The target is an FCD domain-containing protein from Enterocloster aldenensis: MLSITVRRTLTLLNQLGAVQSINGVGSKILSTEDSLKNYDMTRPMIRKRLLDFVQSLQIFAMTCRACVKSIKAQAIGLWKDRLAYIRENFRYESVVFASLEIIPLCSPNQVIQEIYNQLPSLLLWGYPLRSMHGSREEINAFYLPHINLLSESLERGDWDGLAAELEDLLFYELRFSAARLGELGIKEASGLVISQS

The starting binder is an antibody Fv: VH: QVQLVQSGAEVKKPGASVKVSCKASGYTLTDANIQWVRQAPGQGLEWMGEIIYGKSATEYTENFKDRVTMTRDTSTSTVYMELSSLRSEDTAVYYCARLMVTEKGKYFSMVWGQGTLVTVSS VL: DIQMTQSPSSLSASVGDRVTITCGASENGRRLRNWYQQKPGKAPKLLIYGNSILADGVPSRFSGSGSGTDFTLTISSLQPEDFATYYCQNNRPFLKTFGQGTKVEIK

Here is the predicted structure of the unmutated complex.
């Protein structure tokens, strides 16, 4: 069940052509070049939301390893279910959103849980940026091996590997997203790129 | 049957620049990510960078970022790699390559250009 | 740049042998590897994408796996056409560096 903030964000993304609602199934992400062409990147609200997303992604990249350290059985099952669903729907970039929904369930830190709970609507603004990897085929080619790697770590109970793989994904998403904002003329984004260590 | 056709061999002096072209031929292609890989005589493969779908924006390795420029001419479906300030160590065969993959990510292959020999000698 | 280290650098094997080539992990790199085959005078050929995805047209005797810091290419029963140089590649955007190569020769 989606929060009011998430529903408002999905409605706006649907009006902008980035998301398609499907009755009884949920929302389908329109992560093609056509979705990107529908964005008016001169609108201050769009630019602000994209920047807010990249800023939140920096925090997620810096904290995700710690959150996964305490992963619990219910989160493992839910994560496996989400990965299976993503494989069946062939929108593999959704692995990022699914991971960020599930990571807070692992953490005993209530402040981290509150931060993650308030940001799901911002995380949806990552979908248009991820479409800039290329065609549908290129997007899926990029994310499928990562889905496989996460699935393997979950199956083996390799929590250190899982944490490292998520951290790699999120730091990549940060670098990629910041670069794309720079190309759009949002220069504040360049200061957000940090080195993974 | 997709092919990437590269420009012909070149001989350059140290300090010059070279611009290698890579054009899709045969089956009609839309925009794609094009990678560049070089191989010096008797040596291994070296990834140089790639040009991203639909953009002039590019990603280069640290070793080349100050000397390489990759561009796309959309009117001719051609990608270019230009390497400046050539040294003898830049003598190599330069390949362009494209990942071919279905929408569902089920079938993967790589299409390579025929390679372009660039010789840098005084 | 991330350095990729293959082991062994070369090997001699007979037709029918099981061959395993490893590719060392980089602590700061993505935990995904592509594998390529290259014969003299030819462009490389993609074998494995993203640790374990077999490329189109590649025989099923080729397989790949990744575990922790170890990434492997396995040829279950070496054939005459498999004598070549094999490269691993870091499957990380912005930094897809290659290993130094492994030459597989006839014993």
């Amino acid at each position: 069940m989606l929060s009011i903030t998430v529903r408002r964000t999905l409605t706006l993304l649907n009006q902008l052509g980035a998301v398609q609602s499907i009755n009884g199934v949920g929302s389908k992400i329109l992560s093609t070049e056509d979705s990107l062409k529908n964005y008016d990147m001169t609108r201050p609200m769009i630019r602000k939301r994209l920047l807010d997303f990249v800023q939140s992604l920096q925090i997620f990249a810096m904290t995700c390893r710690a959150c996964v350290k305490s992963i619990k059985a219910q989160a493992i099952g839910l994560w496996k279910d989400r990965l299976a669903y993503i494989r069946e729907n062939f929108r593999y970039e959704s692995v990022v959103f699914a991971s960020l929904e599930i990571i807070p369930l692992c953490s005993p830190n209530q402040v981290i849980q509150e931060i993650y709970n308030q940001l799901p609507s911002l995380l949806l603004w990552g979908y248009p940026l991820r479409s800039m990897h290329g065609s549908r085929e290129e997007i899926n080619a990029f994310y499928l091996p990562h889905i496989n790697l996460l699935s393997e770590s979950l199956e083996r109970g390799d929590w250190d590997g899982l944490a490292a793989e998520l951290e790699d994904l999120l730091f990549y998403e940060l670098r990629f997203s910041a670069a794309r904002l720079g190309e759009l003329g949002i220069k504040e984004a360049s200061g957000l790129v940090i080195s993974q260590s | 049957q997709v092919q990437l056709v590269q420009s012909g061999a070149e001989v350059k002096k140290p300090g010059a620049s070279v611009k290698v072209s890579c054009k899709a031929s045969g089956y009609t292609l839309t925009d794609a990510n094009i990678q560049w890989v070089r191989q010096a005589p008797g040596q291994g493969l070296e990834w140089m960078g790639e040009i991203i779908y639909g953009k002039s924006a590019t990603e280069y390795t640290e070793n080349f970022k100050d000397r390489v420029t990759m561009t796309r001419d959309t009117s001719t479906s051609t990608v270019y790699m230009e390497l400046s300030s050539l040294r003898s160590e830049d003598t190599a065969v330069y390949y362009c390559a494209r990942l071919m993959v279905t929408e569902k990510g089920k079938y993967f292959s790589m299409v390579w250009g025929q390679g372009t020999l660039v010789t840098v000698s005084s | 740049d991330i350095q990729m280290t293959q082991s062994p650098s070369s090997l001699s094997a007979s037709v029918g042998d099981r061959v395993t080539i490893t590719c060392g992990a980089s602590e700061n790199g993505r935990r995904l590897r592509n594998w390529y085959q290259q014969k003299p005078g030819k462009a490389p050929k993609l074998l494995i994408y993203g640790n374990s995805i077999l490329a189109d047209g590649v025989p099923s005797r080729f397989s790949g796996s990744g575990s922790g810091t170890d990434f492997t290419l396995t040829i279950s029963s070496l054939q005459p056409e498999d004598f070549a140089t094999y490269y691993c590649q870091n499957n990380r955007p912005f930094l897809k560096t290659f290993g130094q190569g492994t030459k597989v020769e006839i014993k």

The site is largely helical, with nonpolar target residues such as Phe142, Pro145 and Tyr172 flanked by charged ones such as Glu138, Glu165, Arg175 and Arg180. Binder residues are marked HC (heavy chain) or LC (light chain) and numbered sequentially along each chain; unmarked residues are the target's. Every structure and effect here comes from computation, and none has been confirmed by experiment. Each candidate is compared with its parent, the best design so far.

Does LC Pro93Leu strengthen, weaken or preserve binding? It weakens it, by this estimate. In CDR-L3, leucine keeps proline's contacts with Phe142 and Tyr172 and adds His146. However, the binder shifts, and HC Asn33 loses its hydrogen bond to the His133 backbone. The added contact apparently does not repay that rearrangement, so the parent stays.

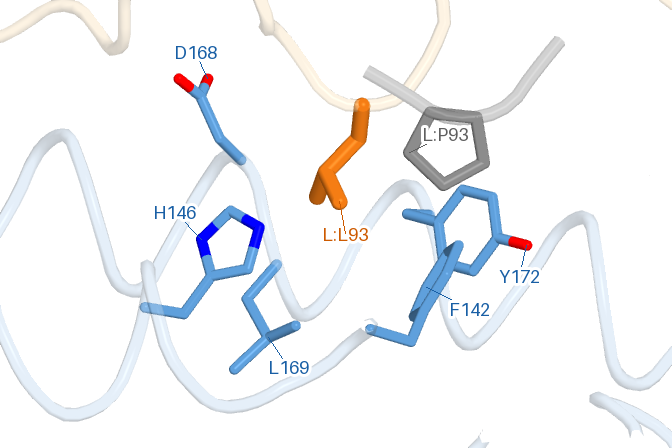
LC Pro93Leu near Phe142, His146 and Tyr172, with the old side chain gray, the new one orange and target residues blue. The close-ups each come from a single predicted structure, whose polar contacts are dashed; the discussion ignores those that don't recur across predictions.

What is the predicted effect of HC Asn33His? None. In CDR-H1, asparagine hydrogen-bonds to the His133 backbone and rests against Glu138, while histidine only grazes both. HC Glu59 also switches its salt bridge from Arg180 to Arg175. The hydrogen bond seems dispensable, but the mutation is not kept.

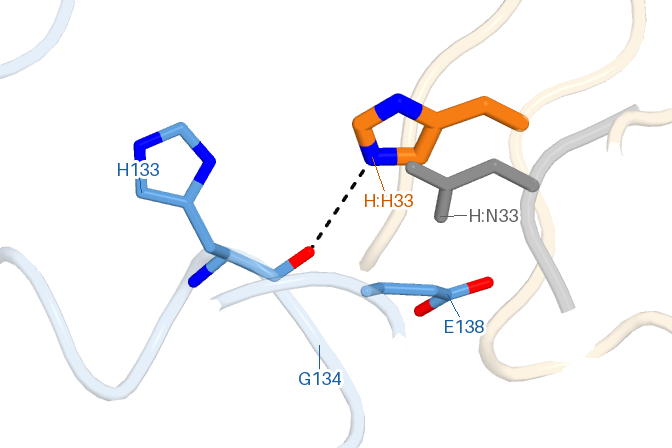
HC Asn33His near His133, Gly134 and Glu138.

True or false: with HC Asp31Lys, the candidate binds less well than the parent? False; predicted binding is about the same. This CDR-H1 aspartate has no stable contact, and lysine merely brushes Gly134, Ser135 and Glu138. Reversing a charge probably matters little when neither side chain has a firm partner. The parent is unchanged.

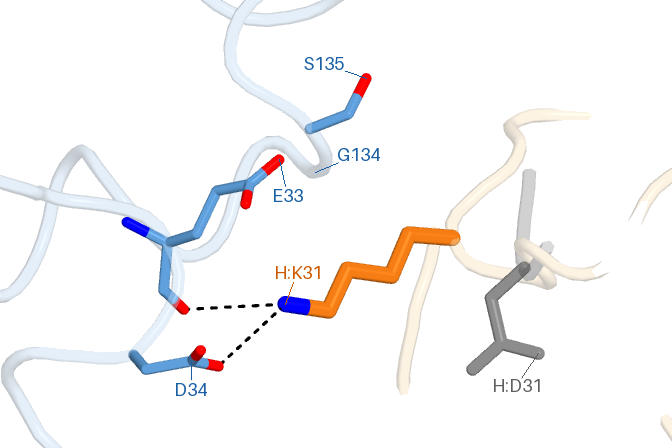
HC Asp31Lys near Gly134 and Ser135.

In the model, does HC Asn33His/HC Ala57Phe/LC Pro93Phe tighten or loosen the complex? It tightens it, and this candidate becomes the parent. The binder settles into a new pose. In CDR-H2, where alanine hardly reached the target, HC Phe57 lies against Tyr172, Arg175, Phe176 and Ala179. LC Phe93 extends proline's contacts to Tyr143, His146, Asp168 and Leu169, and HC His33 now meets Met132 and Phe142. Broad rings plausibly suit this aromatic surface, though no single mutation can take the credit.

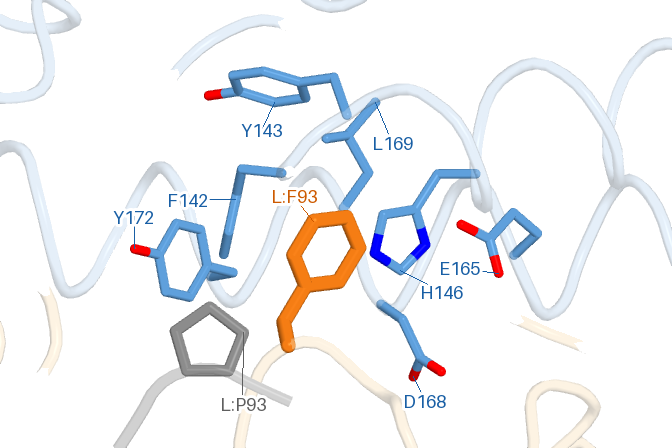
LC Pro93Phe near Phe142, Tyr143, His146, Leu169 and Tyr172.

Would HC Glu59Arg make the binder stick better? No, predicted binding is much worse. This CDR-H2 glutamate forms a salt bridge with Arg175. Arginine still touches that residue, but puts a positive charge beside another, which likely explains the loss. The mutation is dropped.

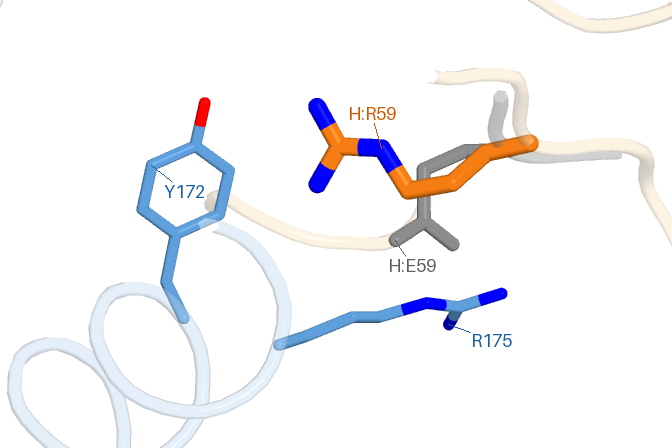
HC Glu59Arg near Tyr172 and Arg175.

What is the best estimate for LC Leu32Tyr/LC Phe94Leu? Binding weakens greatly, and the parent stays. In CDR-L1, tyrosine keeps leucine's contacts with Pro145, His146 and Leu149 and adds hydrogen bonds to His146 and Glu165. In CDR-L3, LC Leu94 retains Tyr172 and also reaches Arg175. These apparent gains do not explain the result.

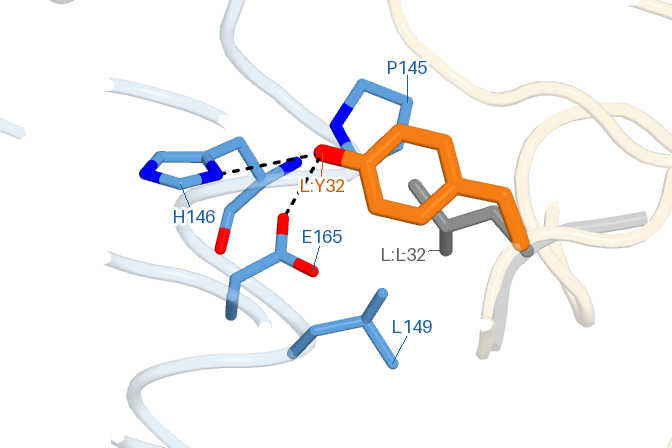
LC Leu32Tyr near Pro145, His146, Leu149 and Glu165.

How would one word sum up the prediction for HC Tyr53Val/LC Phe94Met? Decline, and a steep one. HC Val53 in CDR-H2 touches Arg180, where tyrosine had no lasting contact, and LC Met94 adds Arg175 to its contact with Tyr172. Elsewhere, LC Arg30 loses its salt bridge to Asp168. That loss, or the removal of either ring, could be responsible. Neither mutation is kept.

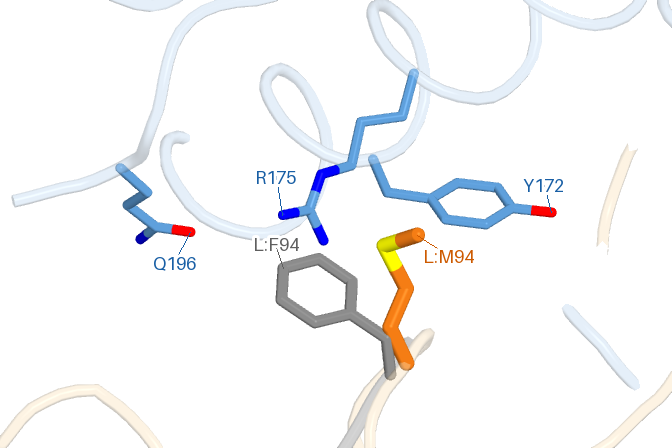
LC Phe94Met near Tyr172 and Arg175.

Is it true that HC Ser56Ala/LC Gly29Ala binds less well than the parent? True, according to the prediction, so the parent stands. HC Ala56 in CDR-H2 sits closer against Glu183 than serine did, while LC Ala29 in CDR-L1 loses glycine's faint touch on Ala164. The contacts offer no clear cause, though losing a hydroxyl beside a glutamate, or glycine's flexibility, might matter.

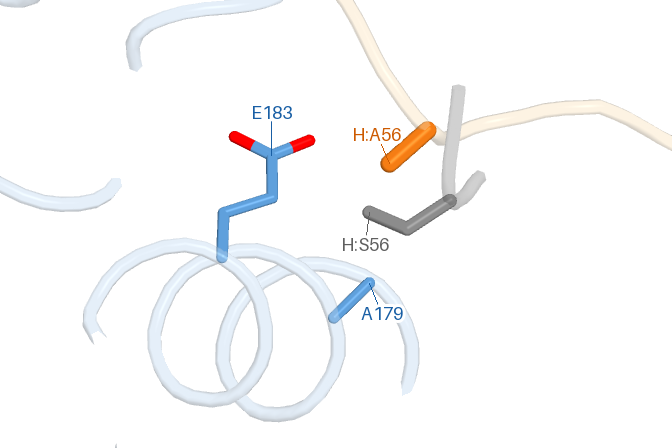
HC Ser56Ala near Ala179 and Glu183.

Is the modelled complex tighter or looser with HC Phe57Pro/LC Phe93Ser? Looser, and the candidate is set aside. HC Pro57 only skims Ala179, Arg180 and Glu183, and LC Ser93 keeps just a trace of contact with Tyr172. The pose shifts, separating HC His33 from Phe142. This suggests the two rings matter as a pair, without showing each one's share.

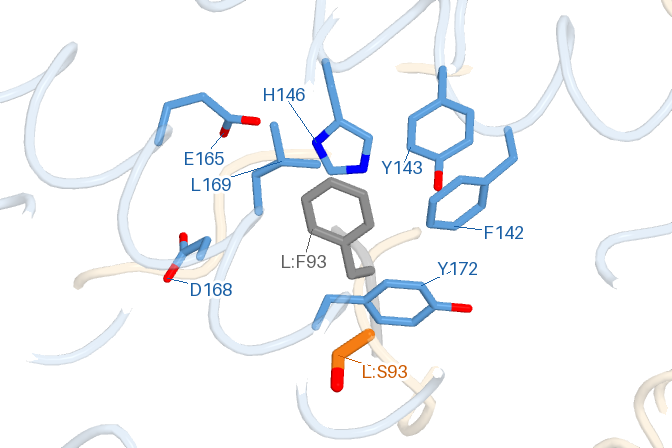
LC Phe93Ser near Phe142, His146, Leu169 and Tyr172.

Does HC Phe108Leu/LC Arg92Ser improve the binder's grip? Yes, predicted binding improves, and both mutations carry forward. HC Phe108 in CDR-H3 touched Ala141, and LC Arg92 in CDR-L3 formed a salt bridge with Asp168; neither replacement holds a steady contact. HC Tyr53 does gain Phe176, so smaller side chains may let the loops settle better, but the contacts leave the gain largely unexplained.

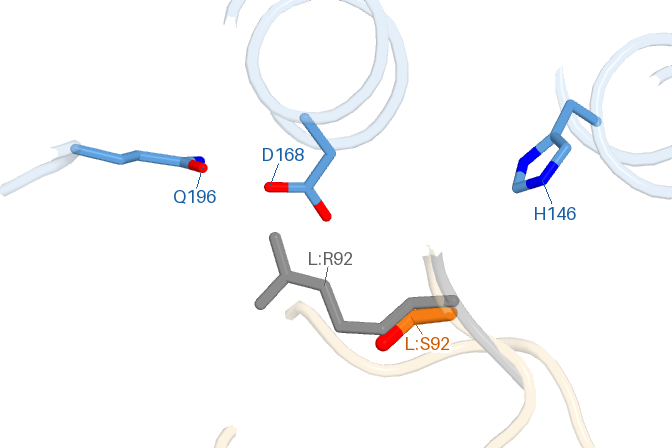
LC Arg92Ser near His146 and Asp168.

Is HC Gly54Lys/LC Arg31Met/LC Phe93Trp expected to strengthen or weaken binding? To weaken it severely. The model finds no reliable placement, so the new contacts are unknown. In the parent, HC Gly54 lies near Glu183, LC Arg31 forms a salt bridge with Asp158, and LC Phe93 nestles among Phe142, His146, Leu169 and Tyr172. Crowding or the lost charge pair could be at fault. The parent remains.

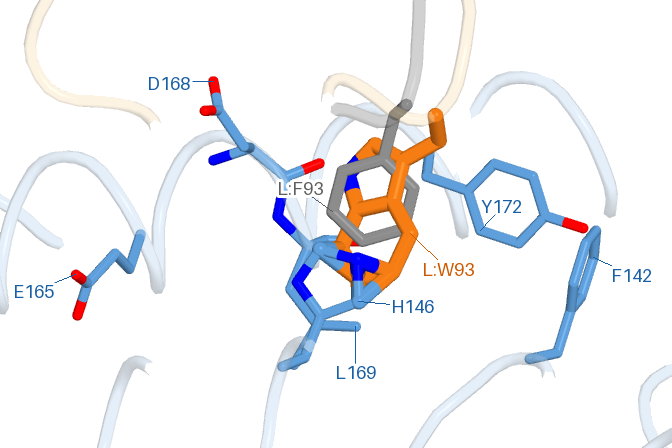
LC Phe93Trp near Phe142, His146, Leu169 and Tyr172.

What verdict fits the predicted effect of HC Tyr53Val/HC Phe57Tyr/LC Arg33Leu? Collapse. Here too the pose is too uncertain to read. The parent's HC Tyr53 and HC Phe57 both lean on Phe176, while LC Arg33 has no stable contact. Altering both rings may disturb their shared patch, but the mutations cannot be separated, and none is kept.

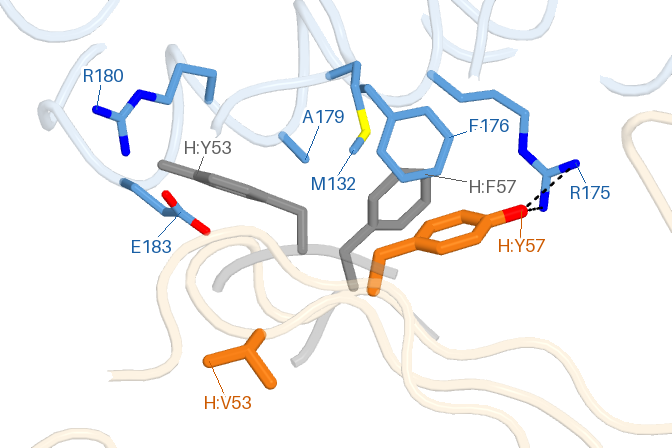
HC Phe57Tyr and HC Tyr53Val near Arg175, Phe176, Ala179 and Arg180.

True or false: HC Lys55Val leaves the binder worse off than the parent? False; it is predicted to bind better and becomes the parent. In CDR-H2, lysine offered only a backbone hydrogen bond to Glu183. Valine fits against Phe176, Ala179, Arg180 and Glu183, taking over contacts from neighboring binder residues, and HC Asp31 gains a salt bridge to Arg180. A compact, uncharged side chain probably suits this nonpolar spot beside an arginine.

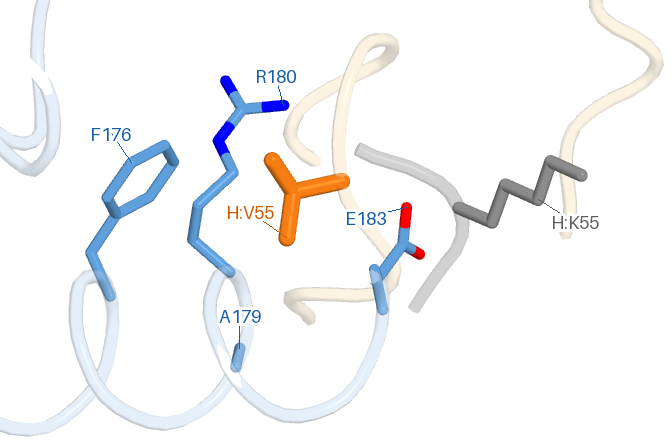
HC Lys55Val near Phe176, Ala179, Arg180 and Glu183, with the old binder laid onto the new pose.

Does HC Gly105Thr/LC Phe94Arg tighten or loosen the computed complex? It loosens it, so the parent stays. HC Thr105 in CDR-H3 loses glycine's light contact with Glu137. LC Arg94 gives up phenylalanine's packing against Phe171 and Tyr172 and brings a positive charge near Arg175, which also loses its hydrogen bond to the HC Thr58 backbone. Repulsion and lost packing are plausible causes, though the threonine may contribute.

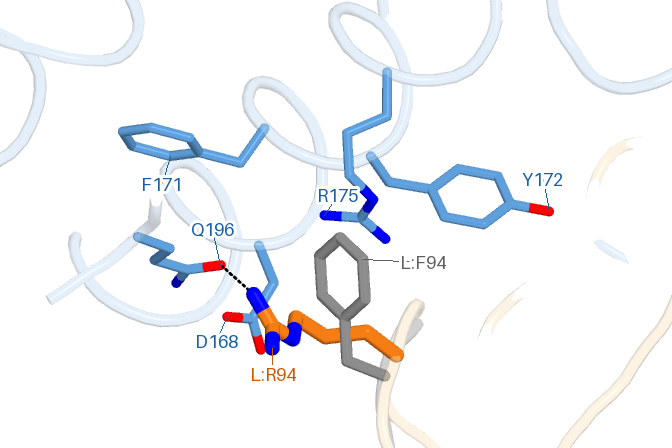
LC Phe94Arg near Phe171, Tyr172 and Arg175.

The best design overall carries HC Asn33His/Lys55Val/Ala57Phe/Phe108Leu and LC Arg92Ser/Pro93Phe. It has a confidently modelled interface and is predicted to bind far better than the start: VH: QVQLVQSGAEVKKPGASVKVSCKASGYTLTDAHIQWVRQAPGQGLEWMGEIIYGVSFTEYTENFKDRVTMTRDTSTSTVYMELSSLRSEDTAVYYCARLMVTEKGKYLSMVWGQGTLVTVSS VL: DIQMTQSPSSLSASVGDRVTITCGASENGRRLRNWYQQKPGKAPKLLIYGNSILADGVPSRFSGSGSGTDFTLTISSLQPEDFATYYCQNNSFFLKTFGQGTKVEIK

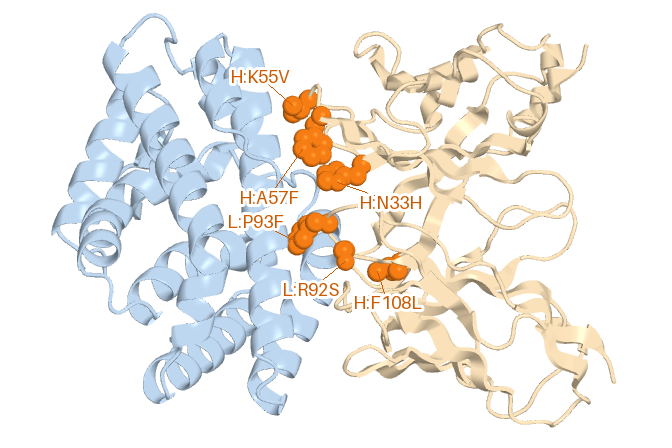
The whole final complex, with the target pale blue, the binder pale orange and side chains that differ from the start as orange spheres.

What does this target want from a binder? The predictions favor nonpolar packing across its helices: phenylalanine at LC 93 against Phe142, His146, Leu169 and Tyr172, phenylalanine at HC 57 against Tyr172, Arg175 and Phe176, and a compact valine at HC 55 beside Phe176 and Ala179. LC Leu32 covers Pro145 and Leu149, while LC Phe94 meets Phe171 and Tyr172. Every candidate replacing LC Phe94 fares worse, though always alongside another mutation.

Around this core, the favored design pairs opposite charges: LC Arg30 with Asp168, LC Arg31 with Asp158, HC Asp31 with Arg180, HC Arg72 with Glu183 and HC Arg98 with Glu138. The predictions argue against positive charge near Arg175, most clearly at HC 59, and against removing the HC 57 and LC 93 rings together. Extra contacts or hydrogen bonds alone do not guarantee better predicted binding.